User: How does a small binder grip a site that mixes oily side chains, exposed backbone and charges of both signs? The target is a carph-isopro domain-containing protein from Neoroseomonas.

Target sequence: MLDDIHISWIPLGMVLRELVSALGGQRVVAERLGVGVTAVSNWVVRDRVPAQHRLTLWQMALDAGLDWTPPGAEALRDKLRGASEAPEAA

Starting 70-residue minibinder: SPSPSEIRRILIRYLRRMIEQLQELLDAIQEEAKKAGGPLPEEELEKIQRSIFRILAAALSVLIRRLRRQ

Predicted complex (target, then binder):
Amino acid sequence: MLDDIHISWIPLGMVLRELVSALGGQRVVAERLGVGVTAVSNWVVRDRVPAQHRLTLWQMALDAGLDWTPPGAEALRDKLRGASEAPEAA
Amino acid sequence: SPSPSEIRRILIRYLRRMIEQLQELLDAIQEEAKKAGGPLPEEELEKIQRSIFRILAAALSVLIRRLRRQ
């Protein structure tokens, strides 16, 4: 029930698997964060990053022009999307 | 007035700077917590981050409004 409502009404950002792939794969991301590749693999399976790595991963996404945001930052992502769509001139 | 891509670039630059400063603040909070009894648990860190993200969203709204009125 909740999943159906979220699919219909709240746009979802990219999932962690997509982000990690776009950044160069699990090994690349693990090296950049200073963690083991198994940790990144587990995060991808669960679609969840530990809080201590969320801001750094977000910076990596922003540097790469990717639309991933950590949990709770969906409003920020939406504002970035909306801001780049300037209103048409009257 | 700036183009949509210029607005996006300005917002991303601002956000990157704010995230850097917020990471420094969170690091300082964790250092003080270690002195007081140990680092903050995951749940508390998540709550602080979510509160920070709400503040950033409000700040971004103000900045967007000003950029569009140039």

Expert: It has to cover the nonpolar surface while giving partners to the polar groups it shields from water. This binder approaches the task with two helices. Every structure and change in binding here is predicted, and none is measured. Each edit is made to the incumbent, the best binder design so far.

User: Does R50W improve binding, or is it a liability?

Expert: It's a predicted liability. R50, on binder helix 2, rests against target loop residue G72, and tryptophan does the same. The bulky ring finds no new partner, though the contacts don't explain the decline.

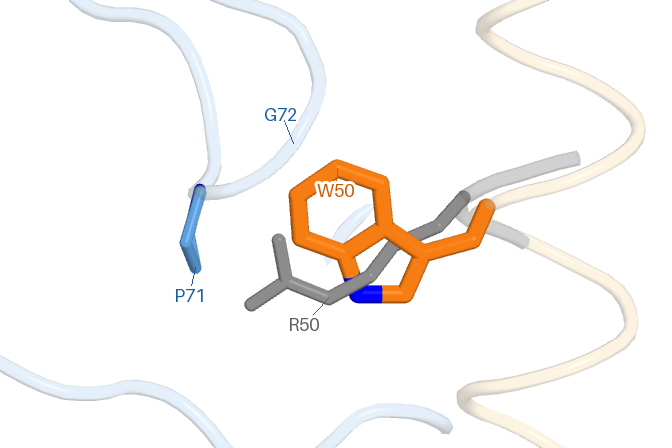
R50W beside target P71 and G72, with the old side chain gray, the new one orange and target residues blue. Only one of the repeated predictions is pictured each time, with dashes for its possible hydrogen bonds; a bond that most other predictions lack is treated as absent in the text.

User: Estimate whether P4Q improves, impairs, or maintains binding.

Expert: It likely impairs binding in the model. Proline, early in binder helix 1, sits against target S84, while glutamine only grazes A83, S84 and E85. A rigid ring may hold this end in place better.

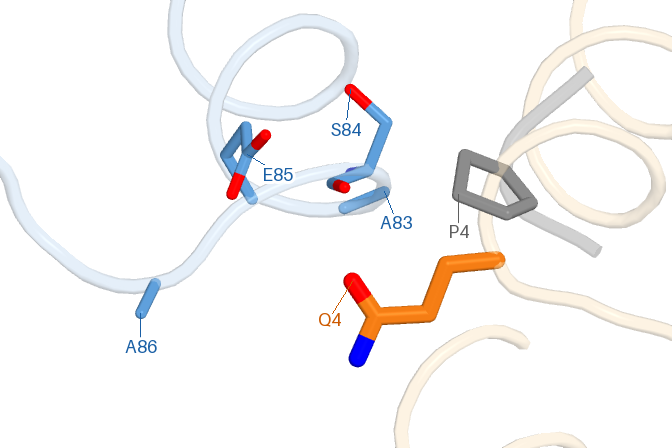
P4Q near target A83, S84, E85 and A86.

User: Tell me whether the L60P variant gains or loses affinity.

Expert: It is predicted to lose a great deal. Leucine on binder helix 2 lies against target L76, but the proline variant cannot be placed reliably. Proline lacks a backbone NH and probably disrupts the helix.

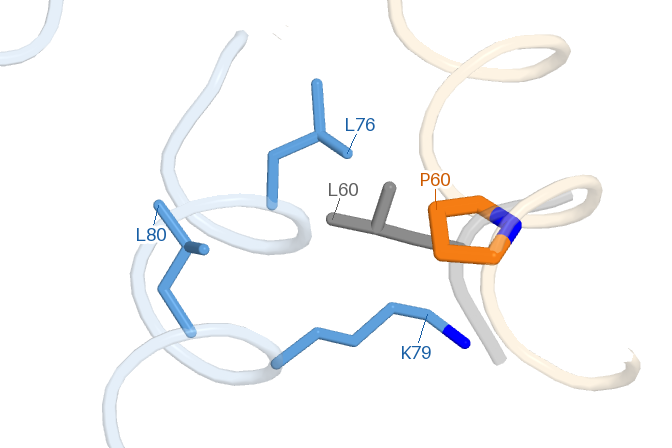
L60P with target L76, K79 and L80.

User: Does E42N improve complementarity at the interface?

Expert: No, predicted binding worsens sharply. E42 on binder helix 2 touches target A51, hydrogen-bonds to its backbone and forms a salt bridge with R54. Asparagine keeps no stable contact, presumably lacking both the reach and the charge.

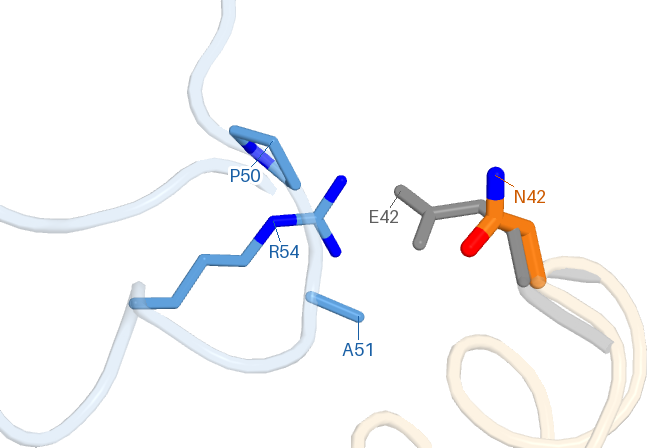
E42N with target P50, A51 and R54.

User: Does the E46Q variant retain less affinity than the incumbent?

Expert: Yes, it is expected to retain less. One turn further along the binder helix, glutamine still leans on target R54 but loses glutamate's salt bridge. Their similar size points to charge as the cause.

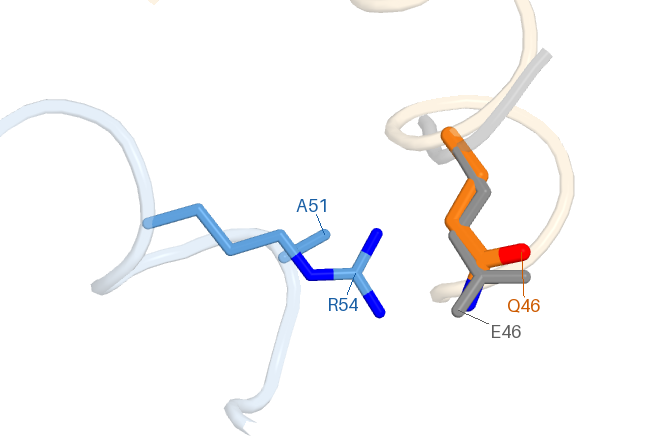
E46Q with target A51 and R54.

User: Does R68Y help binding, or is it a liability?

Expert: It's a liability in the prediction. Near the end of binder helix 2, arginine hydrogen-bonds to the backbone of target G82, and tyrosine bonds to that of A83 instead. Flexible, charged arginine may suit this backbone better.

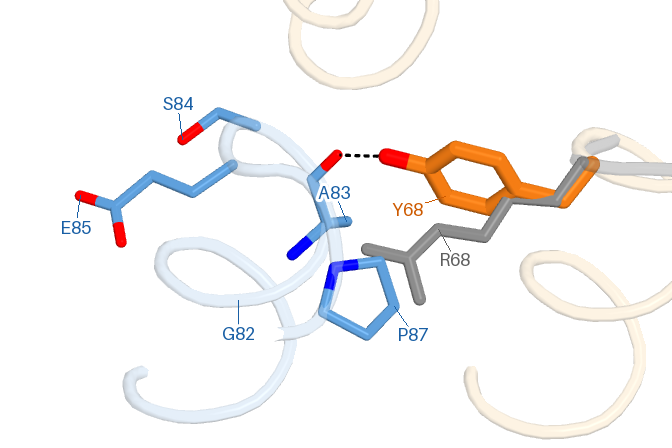
R68Y near target G82, A83 and S84.

User: Estimate whether F53V improves, impairs, or maintains binding.

Expert: Impaired binding is predicted. F53, midway along binder helix 2, nestles among target L55, W58, P70, G72, A73 and L76. Valine reaches only A73, probably leaving the pocket underfilled. Binder Q23 gains hydrogen bonds to the target backbone, while binder Q49 loses its own.

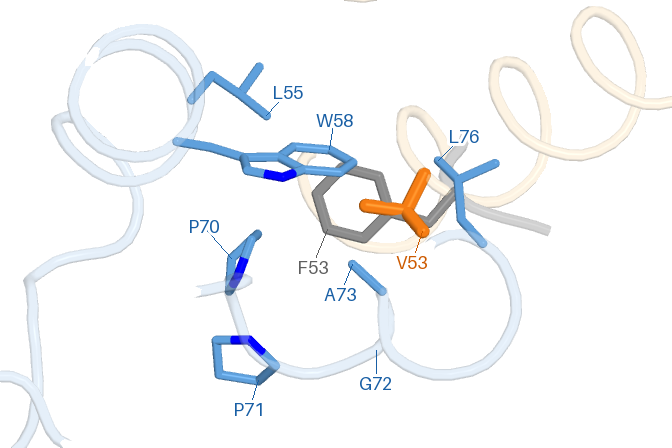
F53V among target L55, W58, A73 and L76.

User: Does the F53T variant gain or lose affinity?

Expert: Its computed affinity falls steeply. Threonine replaces the pocket-filling ring with a small, polar side chain, and no dependable bound arrangement emerges. It is about valine's size, so burying its hydroxyl may be an added cost.

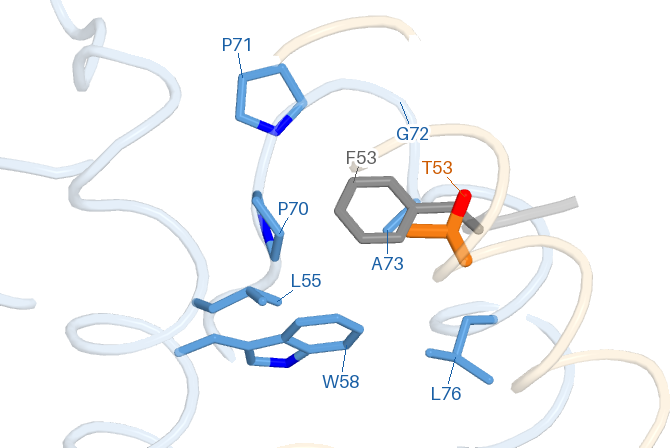
F53T among target L55, W58, P70 and L76.

User: Does S61T improve complementarity?

Expert: No, predicted binding is about unchanged. On binder helix 2, either hydroxyl hydrogen-bonds to target K79, and the extra methyl seems to add nothing. The starting design remains the incumbent.

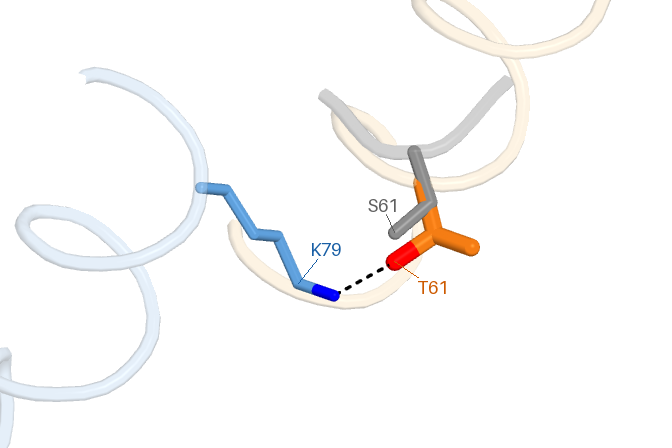
S61T beside target K79.

User: Does the F53R variant retain less affinity than the incumbent?

Expert: Yes, far less is predicted. Where phenylalanine sits against target L55 and W58, arginine yields no trustworthy placement. A charge is probably costly to bury in this nonpolar pocket.

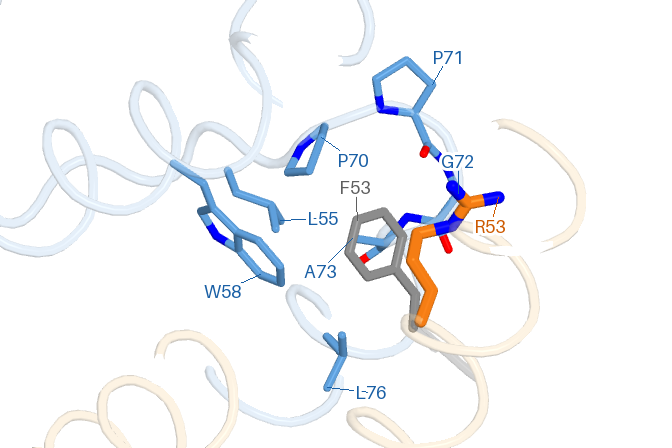
F53R overlaid on the earlier design's pose, with target L55, W58 and L76.

User: Does F53H improve binding, or is it a liability?

Expert: It's a severe predicted liability. Histidine offers the target pocket a ring, but how this variant docks is uncertain. Its smaller, more polar ring apparently cannot stand in for phenylalanine.

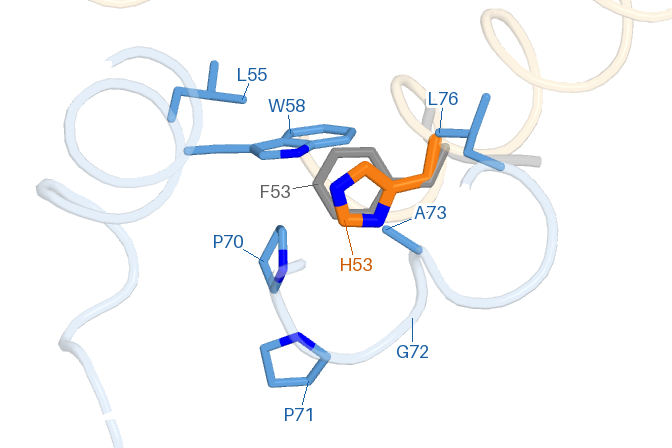
F53H among target L55, W58, P70 and L76.

User: Estimate whether M18E improves, impairs, or maintains binding.

Expert: It likely improves binding in the model, and this variant becomes the incumbent. Neither residue at this spot on binder helix 1 holds a lasting target contact. Elsewhere, binder R16 gains packing against target D63, and binder R50 slips off target G72. These shifts don't clearly explain the gain, which may be indirect.

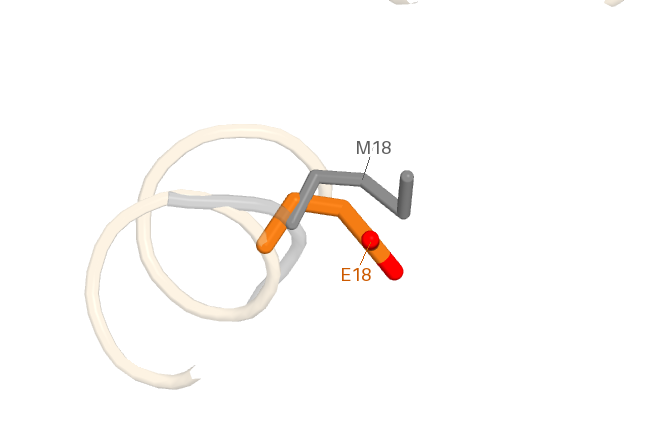
M18E, with no target residue near enough to draw.

User: With M18E in place, tell me whether F53T gains or loses affinity.

Expert: It loses much of its predicted affinity. Threonine touches target W58, G72 and A73 but misses L55, P70 and L76, which phenylalanine reaches. Binder Q49 also trades its backbone hydrogen bond from target A51 to P71. The pocket again looks underfilled.

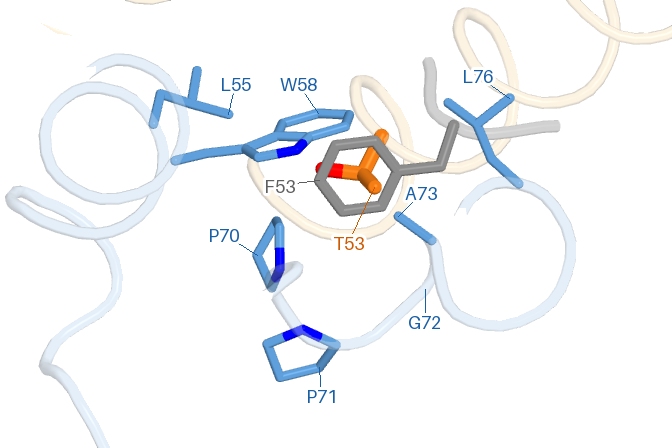
F53T with target W58, G72 and A73.

User: Does L15H improve complementarity?

Expert: No, modelled binding is far worse. Leucine on binder helix 1 meets target L62, whereas the histidine variant has no convincing docked position. A polar ring probably fits poorly in that greasy contact.

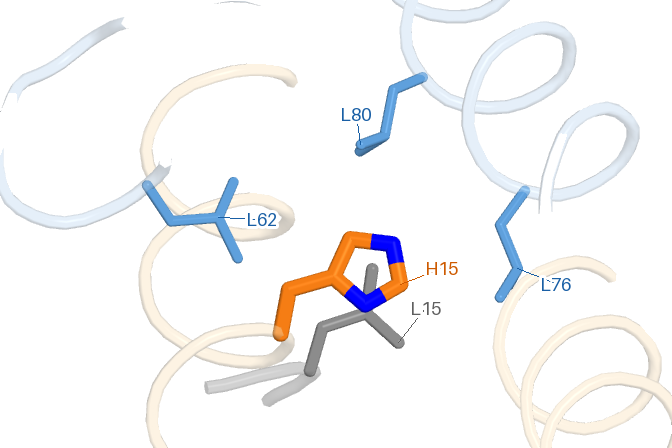
L15H with target L62, L76 and L80.

User: Does the E46D variant retain less affinity than the incumbent?

Expert: No, it is predicted to hold more, so E46D is carried forward with M18E. Glutamate here forms salt bridges with target R48 and R54 and lies against R54. Aspartate keeps just the R54 bridge, while binder L22 gains contact with target L55. The shorter acid may let the helices seat better while preserving the charge that E46Q removes.

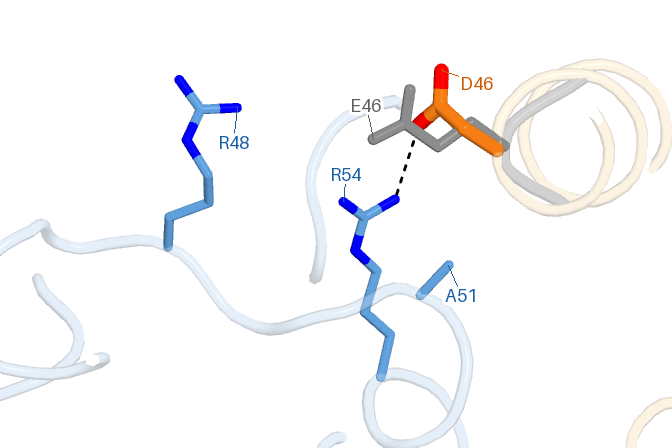
E46D with target R48, A51 and R54.

User: Is F53L an improvement or a liability?

Expert: It's a large predicted liability. Leucine touches target W58, G72 and L76 but gives up phenylalanine's contacts with L55, P70 and A73. Being hydrophobic seems insufficient without the broad, flat ring.

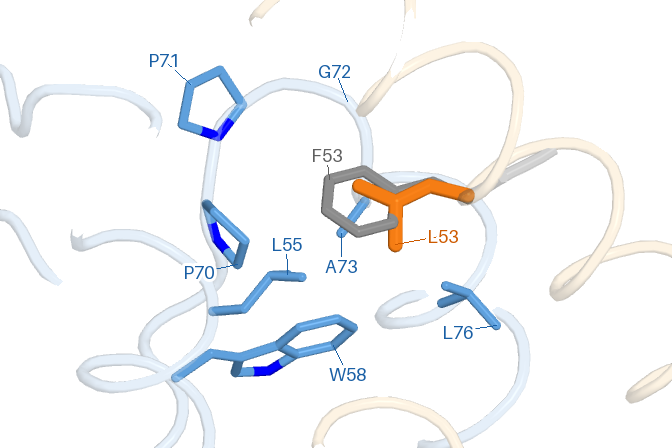
F53L among target L55, W58, G72 and L76.

User: Estimate whether R50Q improves, impairs, or maintains binding.

Expert: It is expected to impair binding. Binder R50 now lies along target P71 and G72, and glutamine exchanges that packing for a hydrogen bond to the P71 backbone. Binder L22 also leaves target L55. The new bond apparently doesn't repay those losses.

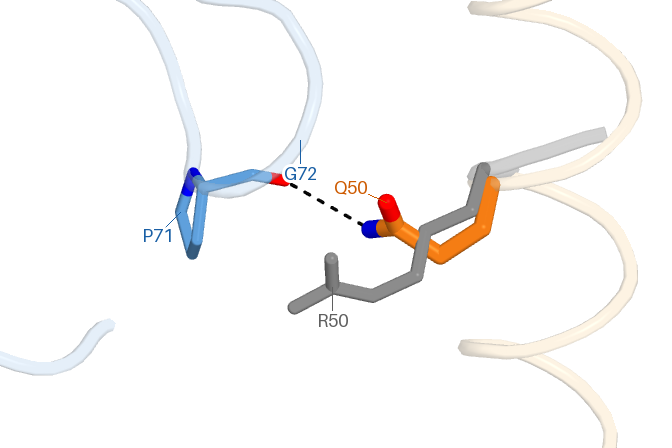
R50Q beside target P71 and G72.

User: Tell me whether the R16K variant gains or loses affinity.

Expert: Neither; predicted affinity is about the same, and the incumbent keeps arginine. On binder helix 1, lysine preserves the backbone hydrogen bond to target Q59, the contact with L62 and the salt bridge with D63. Either long, positive side chain seems to serve.

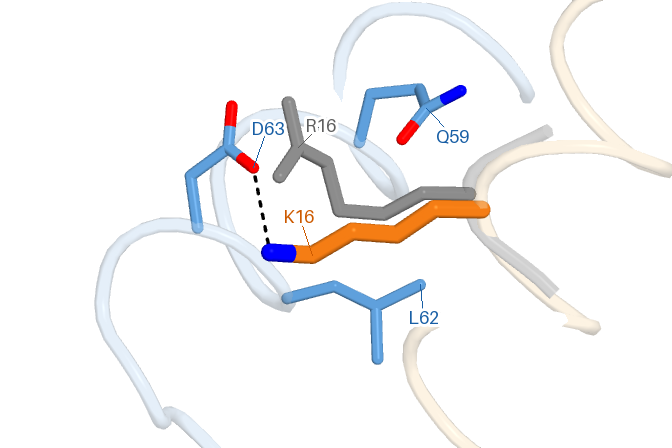
R16K with target Q59, L62 and D63.

User: Does Q49E improve complementarity?

Expert: No, computed binding worsens. Glutamine on binder helix 2 touches target A51 and hydrogen-bonds to its backbone. Glutamate leaves A51 for a salt bridge with target R54. Binder E42 and D46 already pair with that arginine, so another acid may be worth less than the lost bond.

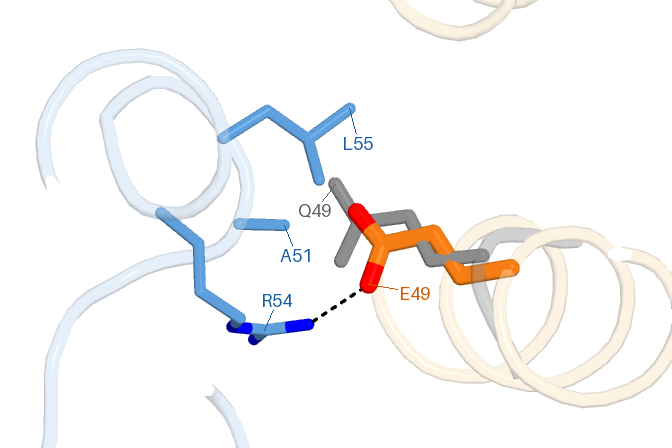
Q49E with target A51, R54 and L55.

User: Which design comes out best?

Expert: The one carrying M18E and E46D, which is predicted to bind far better than the start, with a confidently modelled interface.

Final sequence: SPSPSEIRRILIRYLRREIEQLQELLDAIQEEAKKAGGPLPEEELDKIQRSIFRILAAALSVLIRRLRRQ

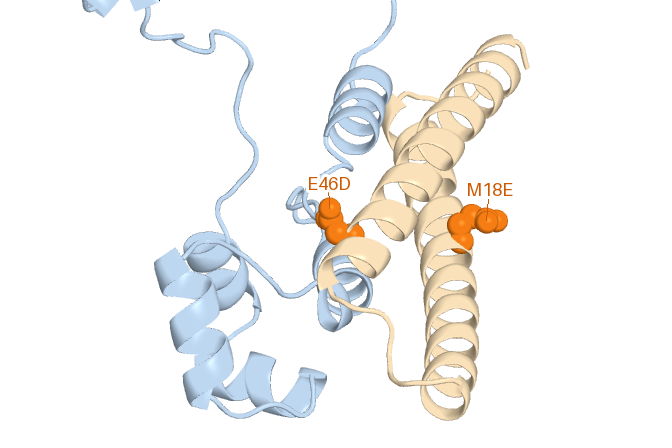
The final complex, with the target pale blue, the binder pale orange and the M18E and E46D side chains as orange spheres.

User: What does this target want from a binder?

Expert: The predictions favor phenylalanine at binder position 53, filling the pocket formed by target L55, W58 and the loop from P70 to A73. They also favor leucines at binder positions 15 and 60, facing the target's own leucines.

Around that core, they favor acids facing target R54, with glutamate at binder position 42 and the shorter aspartate at 46. Binder Q49 supplies a neutral amide to the target backbone, and P4, R50 and R68 each fare better than the replacements tried. Binder position 16 accepts arginine or lysine opposite target D63, and 61 accepts serine or threonine opposite target K79. Glutamate is preferred over methionine at 18, without a steady contact to explain it.

The changes to avoid are smaller, polar or charged residues at binder position 53, histidine at 15, proline at 60, neutral amides at 42 or 46, and an extra acid at 49.